Researcher: The target is a polymerase nucleotidyl transferase domain-containing protein: MMPMPTVEQKIRWLVDDLQAYGPERIILFGSAARGEDDEASDLDVVIVKRTSTPFVQRGVDAVRHLRPALGAVDLFVYTPEEFQRMIEDESPFLQRAVTEGRVLYEKAA

The starting nanobody is: QVQLVETGGGLVQPGGSLRLSCTASGFDISYHAMTWYRQAPGKQRELVAVIRRSGSSTNYTDSVRGRFTISRDNTKNMVYLQMNSLKPEDTAVYYCNVNFSGSWGQGTQVTVSS

Predicted complex (target, then binder):
């Protein structure tokens, strides 16, 4: 029986797999970022990416890069402008992701 | 082409129940976290409930925890909010949303009589 991947192994796979998608930033949040998850828990991931792709298609595009062994991953893809606006104005979700989240990847300027 | 249509709102007495429905068209909800927000008159829109892509992971704002249940039916492309033990402070327009987007439908009015 193959051992179940750890959360940290899944994180490494996630970052590696998403390189081809071309993100500017990857943020892990939720229970996994706080160390409160188990191995069966979903991963919650915010991706910041410059794109003209419609919002509802972005997750479909991004998930195609992920290996099946990652299991359940929730991907939330925003442009830099959307990310900034929603953090400043109206999104308790994104404010918690920034304050409680773990930056897994950030593209060099 | 992308639409979220909320239905099921109405007038209800305190302690009553309502079930809200959200019909999505133009995309497949199975790839997305889905949410309910609400906005009372003169107030900012607030997050009420979230259901993750997998369907087993849900979160609620504190004021509704234990009273409201979000669920999804990916085969019908629908999201639901079961609202029990309703209180006057639950009076608001309720909105369904995809993946915490900045795009909104018309919403459905819930009014809990005082």
């Amino acid at each position: 029986m193959m051992p179940m991947p750890t959360v940290e192994q899944k994180i490494r796979w996630l970052v590696d797999d998403l390189q081809a998608y071309g993100p500017e930033r990857i943020i892990l949040f939720g229970s996994a970022a706080r160390g409160e998850d188990d191995e069966a828990s979903d991963l919650d991931v915010v991706i910041v990416k410059r794109t003209s792709t419609p919002f509802v298609q972005r997750g479909v595009d991004a998930v195609r890069h992920l290996r099946p062994a990652l299991g359940a991953v929730d991907l939330f893809v925003y442009t830099p402008e959307e990310f900034q606006r929603m953090i400043e104005d109206e999104s308790p979700f994104l404010q918690r992701a920034v304050t409680e989240g773990r930056v897994l990847y950030e593209k060099a300027a | 082409q992308v639409q979220l249509v909320e239905t099921g709102g109405g007038l209800v007495q305190p302690g009553g129940s309502l079930r809200l429905s959200c019909t999505a068209s133009g995309f497949d909800i199975s790839y997305h976290a889905m949410t309910w927000y609400r906005q009372a008159p003169g107030k900012q829109r607030e997050l009420v409930a979230v259901i993750r892509r997998s369907g087993s992971s849900t979160n609620y704002t504190d004021s509704v925890r234990g009273r409201f249940t979000i669920s999804r039916d990916n085969t019908k492309n629908m999201v639901y909010l079961q609202m029990n033990s309703l209180k006057p402070e639950d009076t608001a327009v309720y909105y369904c949303n995809v993946n915490f987007s900045g795009s909104w439908g018309q919403g459905t009015q819930v009014t809990v009589s005082s």

Where do they meet?

Modeller: The structures and every change in binding are computed, not measured. With each chain numbered sequentially, the binder's CDR1 loop lies against helical target residues Val56 and Val60. CDR2 faces the target's acidic Asp42, Asp44 and Asp74, while CDR3 meets its aromatic Phe55, Phe76, Tyr78 and Phe93. This binder is our initial working design.

Researcher: Does Arg52Gln, in CDR2, improve binding, or is it a liability?

Modeller: It's a predicted liability. Arg52 forms salt bridges with the target's Asp44 and Asp74, which neutral glutamine cannot do. The variant has no reliable pose, though, so whether lost charge or a poor fit is responsible is unclear.

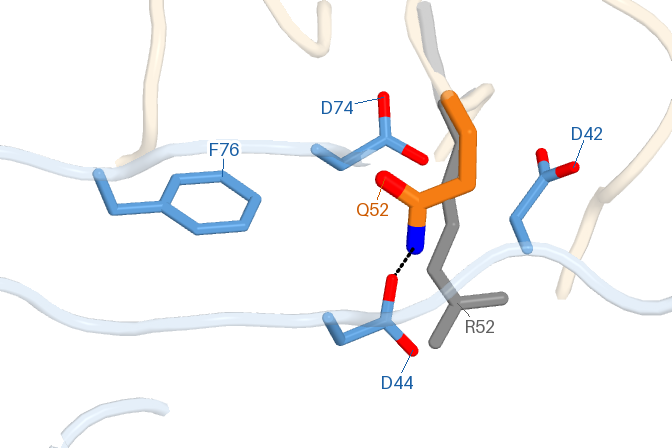
Arg52Gln near Asp42, Asp44 and Asp74, with the old side chain gray, the new one orange and target residues blue. Dashes in these pictures mark polar contacts in a single prediction; a bond that most other predictions lack is treated as absent in the text.

Researcher: What's your verdict on Asn99Arg, in CDR3: help, hindrance or neither?

Modeller: A hindrance, as modelled. Asn99 rests against target Phe55 and Phe76, hydrogen bonds to the Leu75 backbone, and bonds through its own backbone to Tyr78. Arginine yields no dependable placement; a long, charged side chain probably suits this greasy spot poorly.

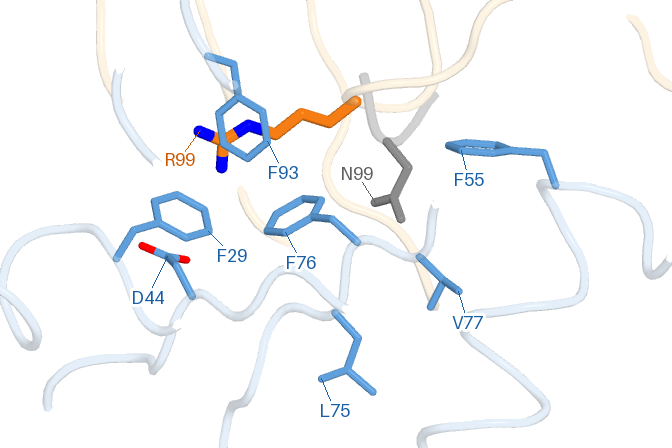
Asn99Arg near target Phe55, Leu75 and Phe76, with the variant laid onto the earlier design's pose.

Researcher: Does Phe100Trp weaken or strengthen the grip?

Modeller: It weakens the predicted grip. Phe100, in CDR3, packs against target Phe76 and Phe93 and makes a backbone hydrogen bond to Tyr78. Tryptophan's arrangement is uncertain, but its double ring may be too broad here.

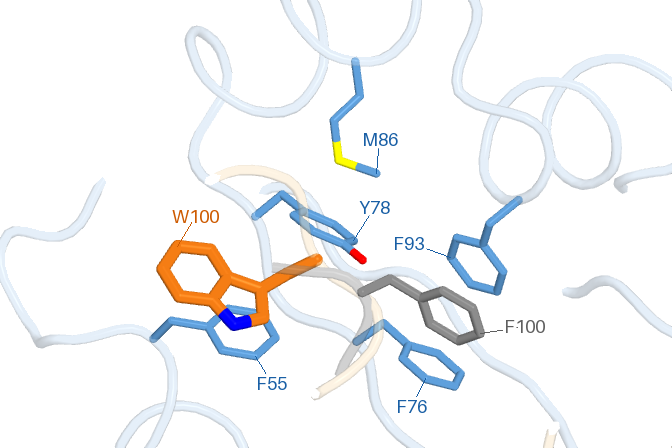
Phe100Trp among target Phe76, Tyr78 and Phe93.

Researcher: Pick the word for Arg53Asn's binding: stronger or weaker?

Modeller: Weaker, by prediction. Arg53, in CDR2, hydrogen bonds to the target's Val73 backbone and, through its own backbone, to Asp74. The variant can't be placed with confidence. Asparagine may be too short to reach that strand in the same way.

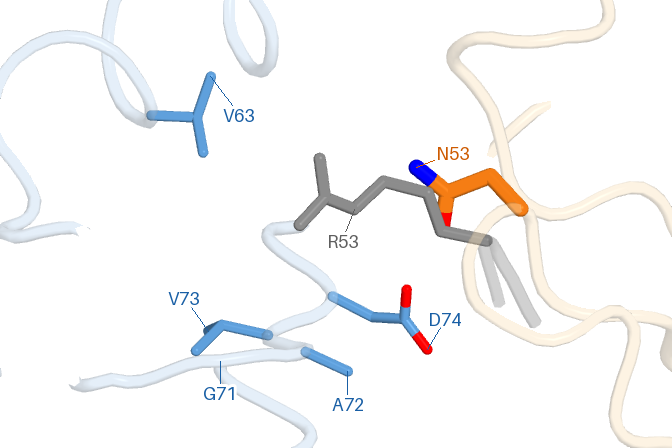
Arg53Asn beside target Val73 and Asp74.

Researcher: Does Asn99Phe reduce binding?

Modeller: Yes, computed binding drops, with no trustworthy pose. A ring might seem a natural partner for target Phe55 and Phe76, but it is bulkier than asparagine and has no amide to bond with the Leu75 backbone. Either could matter.

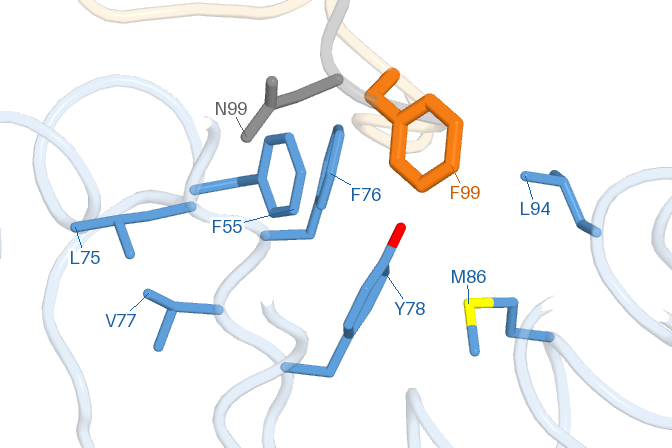
Asn99Phe near target Phe55, Leu75 and Phe76.

Researcher: Is Phe27Leu something I'd regret ordering?

Modeller: Probably; expected binding gets worse. Phe27, in CDR1, leans on target Val56. Leucine is also hydrophobic, yet the docking becomes uncertain. The flat ring may cover the valine better, or help shape its own loop.

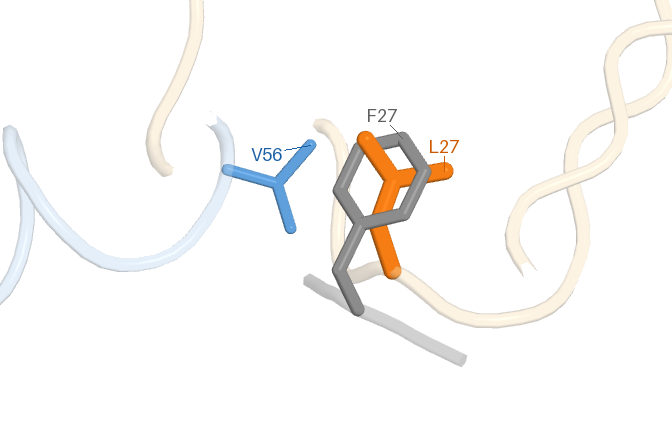
Phe27Leu beside target Val56.

Researcher: Is Arg52Gly an improvement or a liability?

Modeller: Neither; it's predicted to be neutral. The salt bridges to target Asp44 and Asp74 vanish, and glycine only grazes Asp42 and Asp74. However, the binder's Ser56 gains a hydrogen bond to Asp42, and its Ser57 packs there too. Glycine may let the loop compensate in a way glutamine doesn't, so the charge looks dispensable. The working design keeps Arg52.

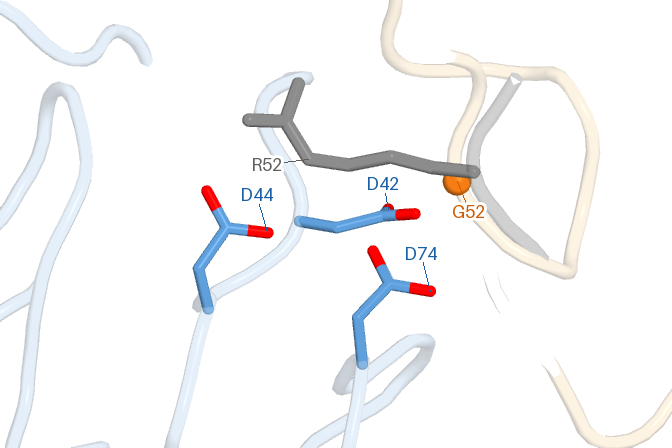
Arg52Gly near target Asp42, Asp44 and Asp74.

Researcher: Your verdict on Phe100Ala?

Modeller: A predicted hindrance, with no settled pose. Alanine's methyl group presumably can't replace the ring's packing against target Phe76 and Phe93.

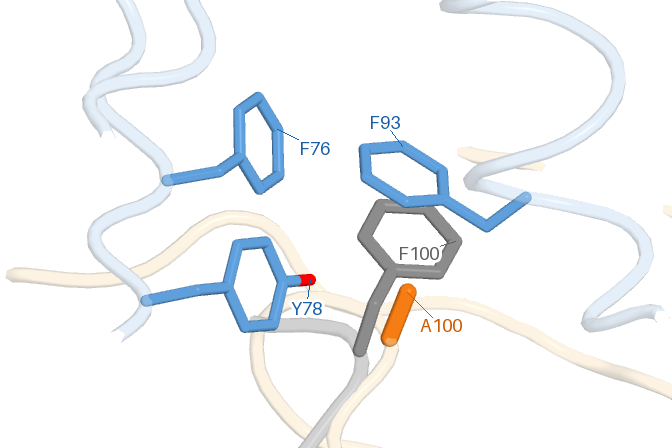
Phe100Ala near target Phe76, Tyr78 and Phe93.

Researcher: What does Arg53Gly do to the grip?

Modeller: It weakens it in the model, and the placement becomes doubtful. Glycine could in principle keep the backbone bond to target Asp74, but has no side chain to reach Val73. It may also make the loop too flexible.

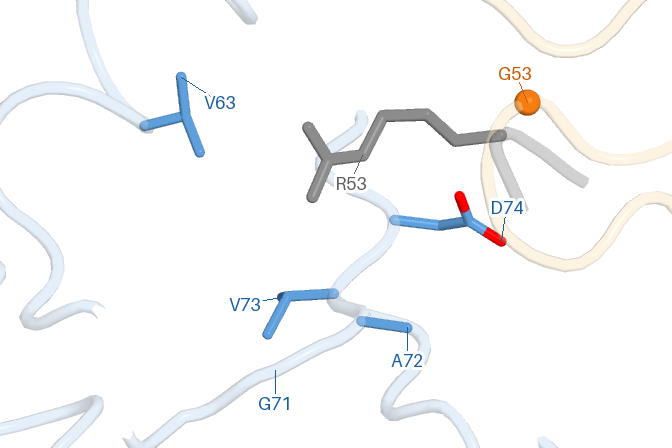
Arg53Gly beside target Val73 and Asp74.

Researcher: Stronger or weaker with His32Phe?

Modeller: Neither; predicted binding is about equal. His32, in CDR1, packs against target Val56 and hydrogen bonds to its backbone. Phenylalanine keeps only the packing, suggesting that a single ring matters more than that bond. His32 stays.

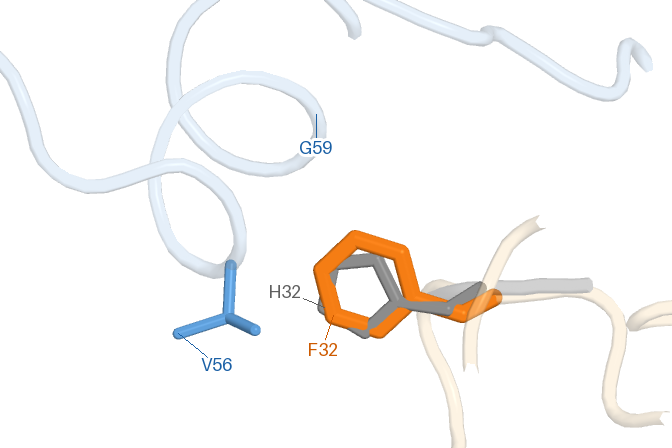
His32Phe near target Val56 and Gly59.

Researcher: Does Tyr31Arg reduce binding?

Modeller: No, modelled binding holds. Tyr31, in CDR1, lies on target Val60, which arginine merely brushes. Elsewhere, the binder's Arg53 gains a salt bridge to Asp74, while its Asn99 loses the bond to the Leu75 backbone. These shifts may cancel out. Tyr31 stays.

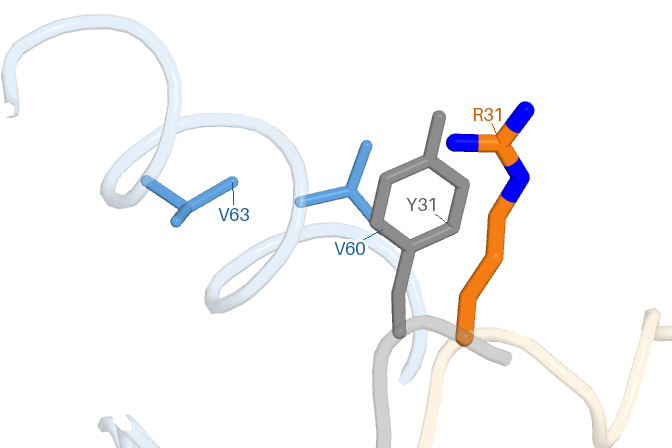
Tyr31Arg near target Val60 and Val63.

Researcher: Would I regret ordering His32Trp?

Modeller: Probably; predicted binding worsens and the pose is unreliable. Histidine and phenylalanine both fit against target Val56, so tryptophan's extra bulk is the likely problem.

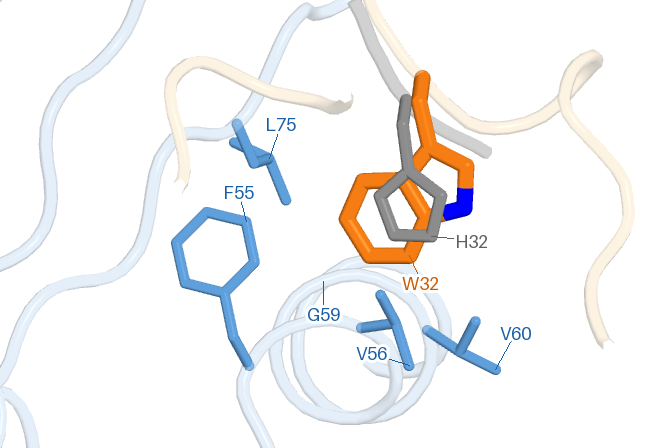
His32Trp near target Phe55, Val56 and Val60.

Researcher: Does Arg53Ile improve binding, or is it a liability?

Modeller: A computed liability, without a convincing pose. Isoleucine's side chain cannot hydrogen bond to the target's Val73 backbone. Together with asparagine and glycine, this suggests a need for arginine's reach, its charge, or both.

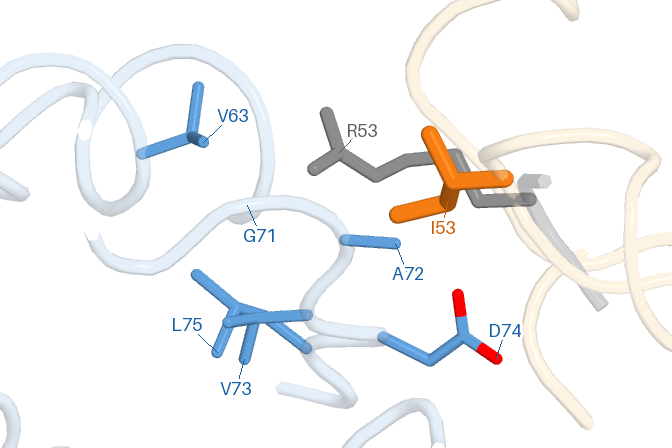
Arg53Ile near target Val63, Val73 and Asp74.

Researcher: Is Asn99Lys a help, a hindrance or neither?

Modeller: A hindrance, the model says, and its contacts can't be trusted. Like arginine and phenylalanine, lysine is larger than asparagine. The space by target Phe55, Leu75 and Phe76 seems to favor a compact, neutral, polar residue.

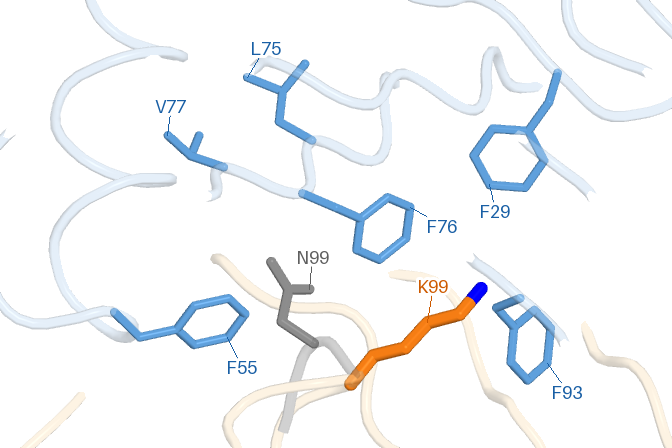
Asn99Lys near target Phe55, Leu75 and Phe76.

Researcher: Does Phe100Tyr weaken or strengthen the grip?

Modeller: It strengthens the predicted grip. Tyrosine keeps the packing on target Phe76 and Phe93 and the backbone bond to Tyr78, while the binder's Arg53 gains a salt bridge to Asp74. That bridge may help, though it also appears with the neutral Tyr31Arg, and the contacts show no clear role for the added hydroxyl. The working design now carries Tyr100.

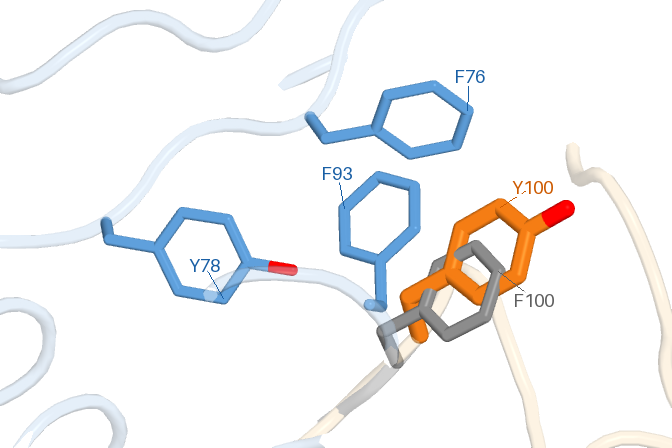
Phe100Tyr among target Phe76, Tyr78 and Phe93.

Researcher: Stronger or weaker with Phe27Met?

Modeller: Much weaker than the new working design, by prediction, with no credible pose. Flexible methionine apparently can't reproduce the rigid ring's support against target Val56.

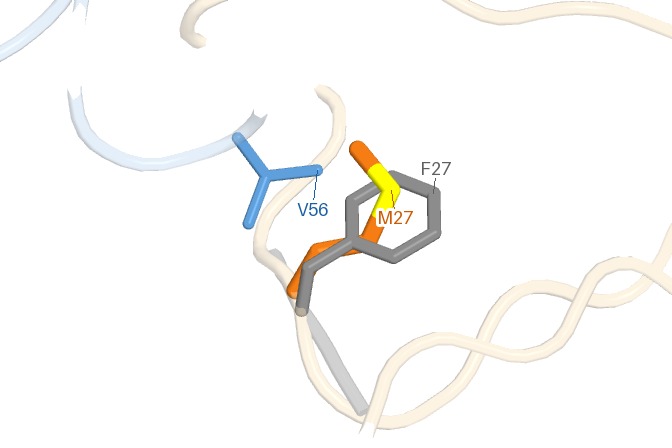
Phe27Met beside target Val56.

Researcher: Does Phe27Val reduce binding?

Modeller: Yes, predicted binding falls sharply, and the pose is again uncertain. Small, branched valine may leave a gap by target Val56. Leucine, methionine and valine all fall short, so being hydrophobic seems insufficient here.

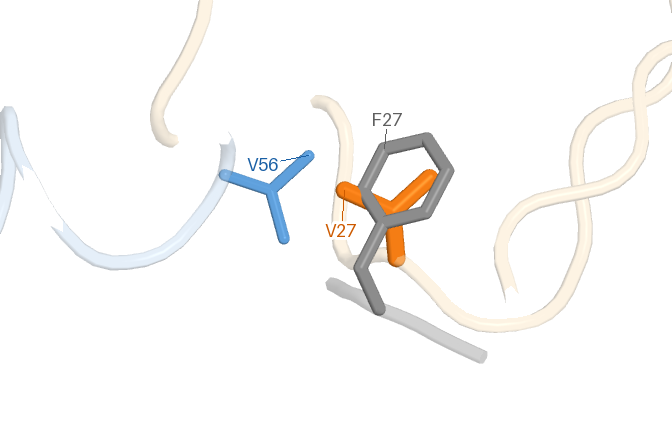
Phe27Val beside target Val56.

Researcher: Is Tyr100Met an order I'd regret?

Modeller: Probably; computed binding gets worse, and no firm arrangement emerges. Methionine removes the ring that meets target Phe76 and Phe93. Given the alanine and tryptophan variants too, a single aromatic ring looks the best match.

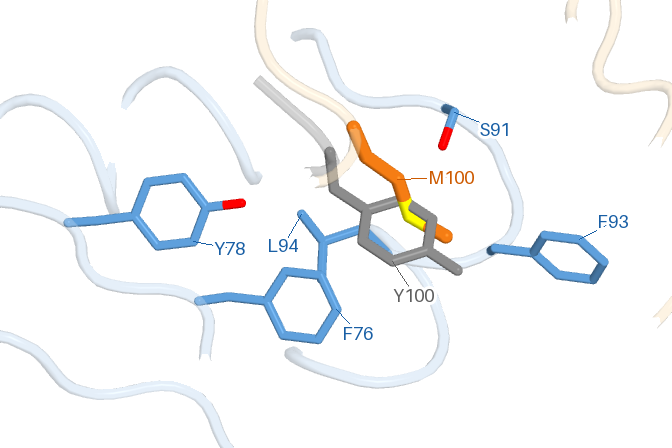
Tyr100Met near target Phe76, Tyr78 and Phe93.

Researcher: Does Ser101Asp improve binding, or is it a liability?

Modeller: It improves predicted binding greatly. Ser101, in CDR3, rests on target Phe55. Aspartate instead forms a salt bridge with Arg85 and packs against Met86 on another helix, despite the like charge of nearby Asp89.

The wider interface shifts too. The binder's framework residues Tyr37 and Leu47 gain packing on target Pro92 and Phe93 respectively, and its Ala33 meets Asp74. Its Arg52 and Arg53 lose their salt bridges to Asp74, and its Asn99 leaves Phe55. I infer that the new charge pair and added framework contact outweigh those losses. Asp101 joins the working design.

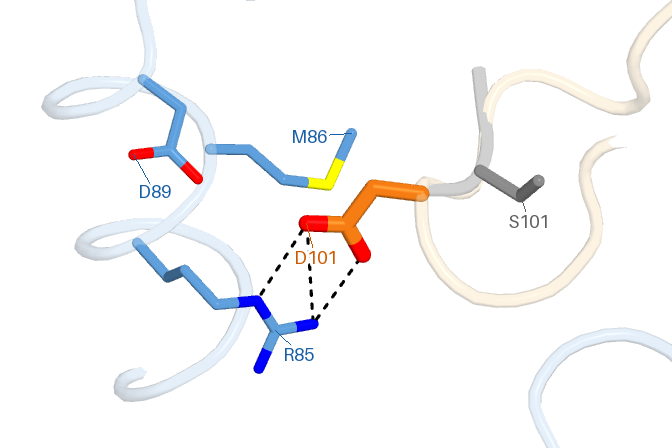
Ser101Asp near target Arg85, Met86 and Asp89, with the old binder laid onto the new pose.

Researcher: Which design is best overall?

Modeller: Phe100Tyr/Ser101Asp, predicted to bind far better than the start, with a confidently modelled interface: QVQLVETGGGLVQPGGSLRLSCTASGFDISYHAMTWYRQAPGKQRELVAVIRRSGSSTNYTDSVRGRFTISRDNTKNMVYLQMNSLKPEDTAVYYCNVNYDGSWGQGTQVTVSS

In this pose, the binder's Tyr100 packs against target Phe55 and Glu82 and hydrogen bonds to Glu82. Its Asn99 lies on Phe93 and keeps the backbone bond to Tyr78, while its Arg52 pairs with Asp42 and Asp44. At the margins, the binder's Gln44 bonds to Glu90 and its Asn59 to Arg96.

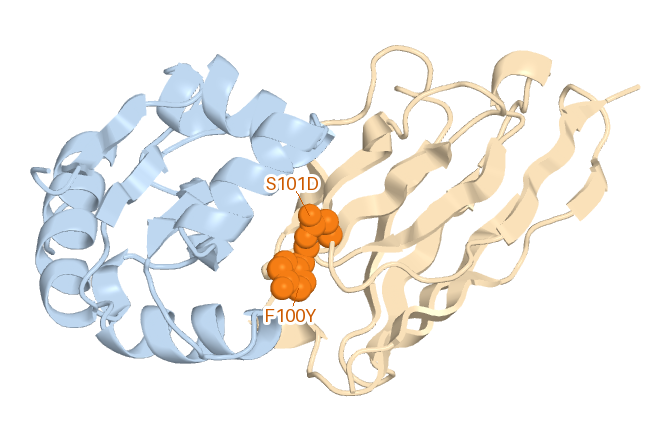
The whole final complex, target pale blue and binder pale orange, with side chains that differ from the start as orange spheres.

Researcher: So what does this target want from a binder?

Modeller: The predictions favor aspartate at binder position 101, facing target Arg85, and a single aromatic ring at 100, preferably tyrosine. They favor compact asparagine at 99, arginine at 53 against the Val73 and Asp74 strand, and phenylalanine at 27 over Val56. Position 32 accepts histidine or phenylalanine, 31 tyrosine or arginine, and 52 arginine or glycine, although those alternatives are modelled only in the starting design.

They argue against tryptophan at 32 or 100, non-aromatic replacements at 27 or 100, larger side chains at 99, shorter uncharged ones at 53, and glutamine at 52.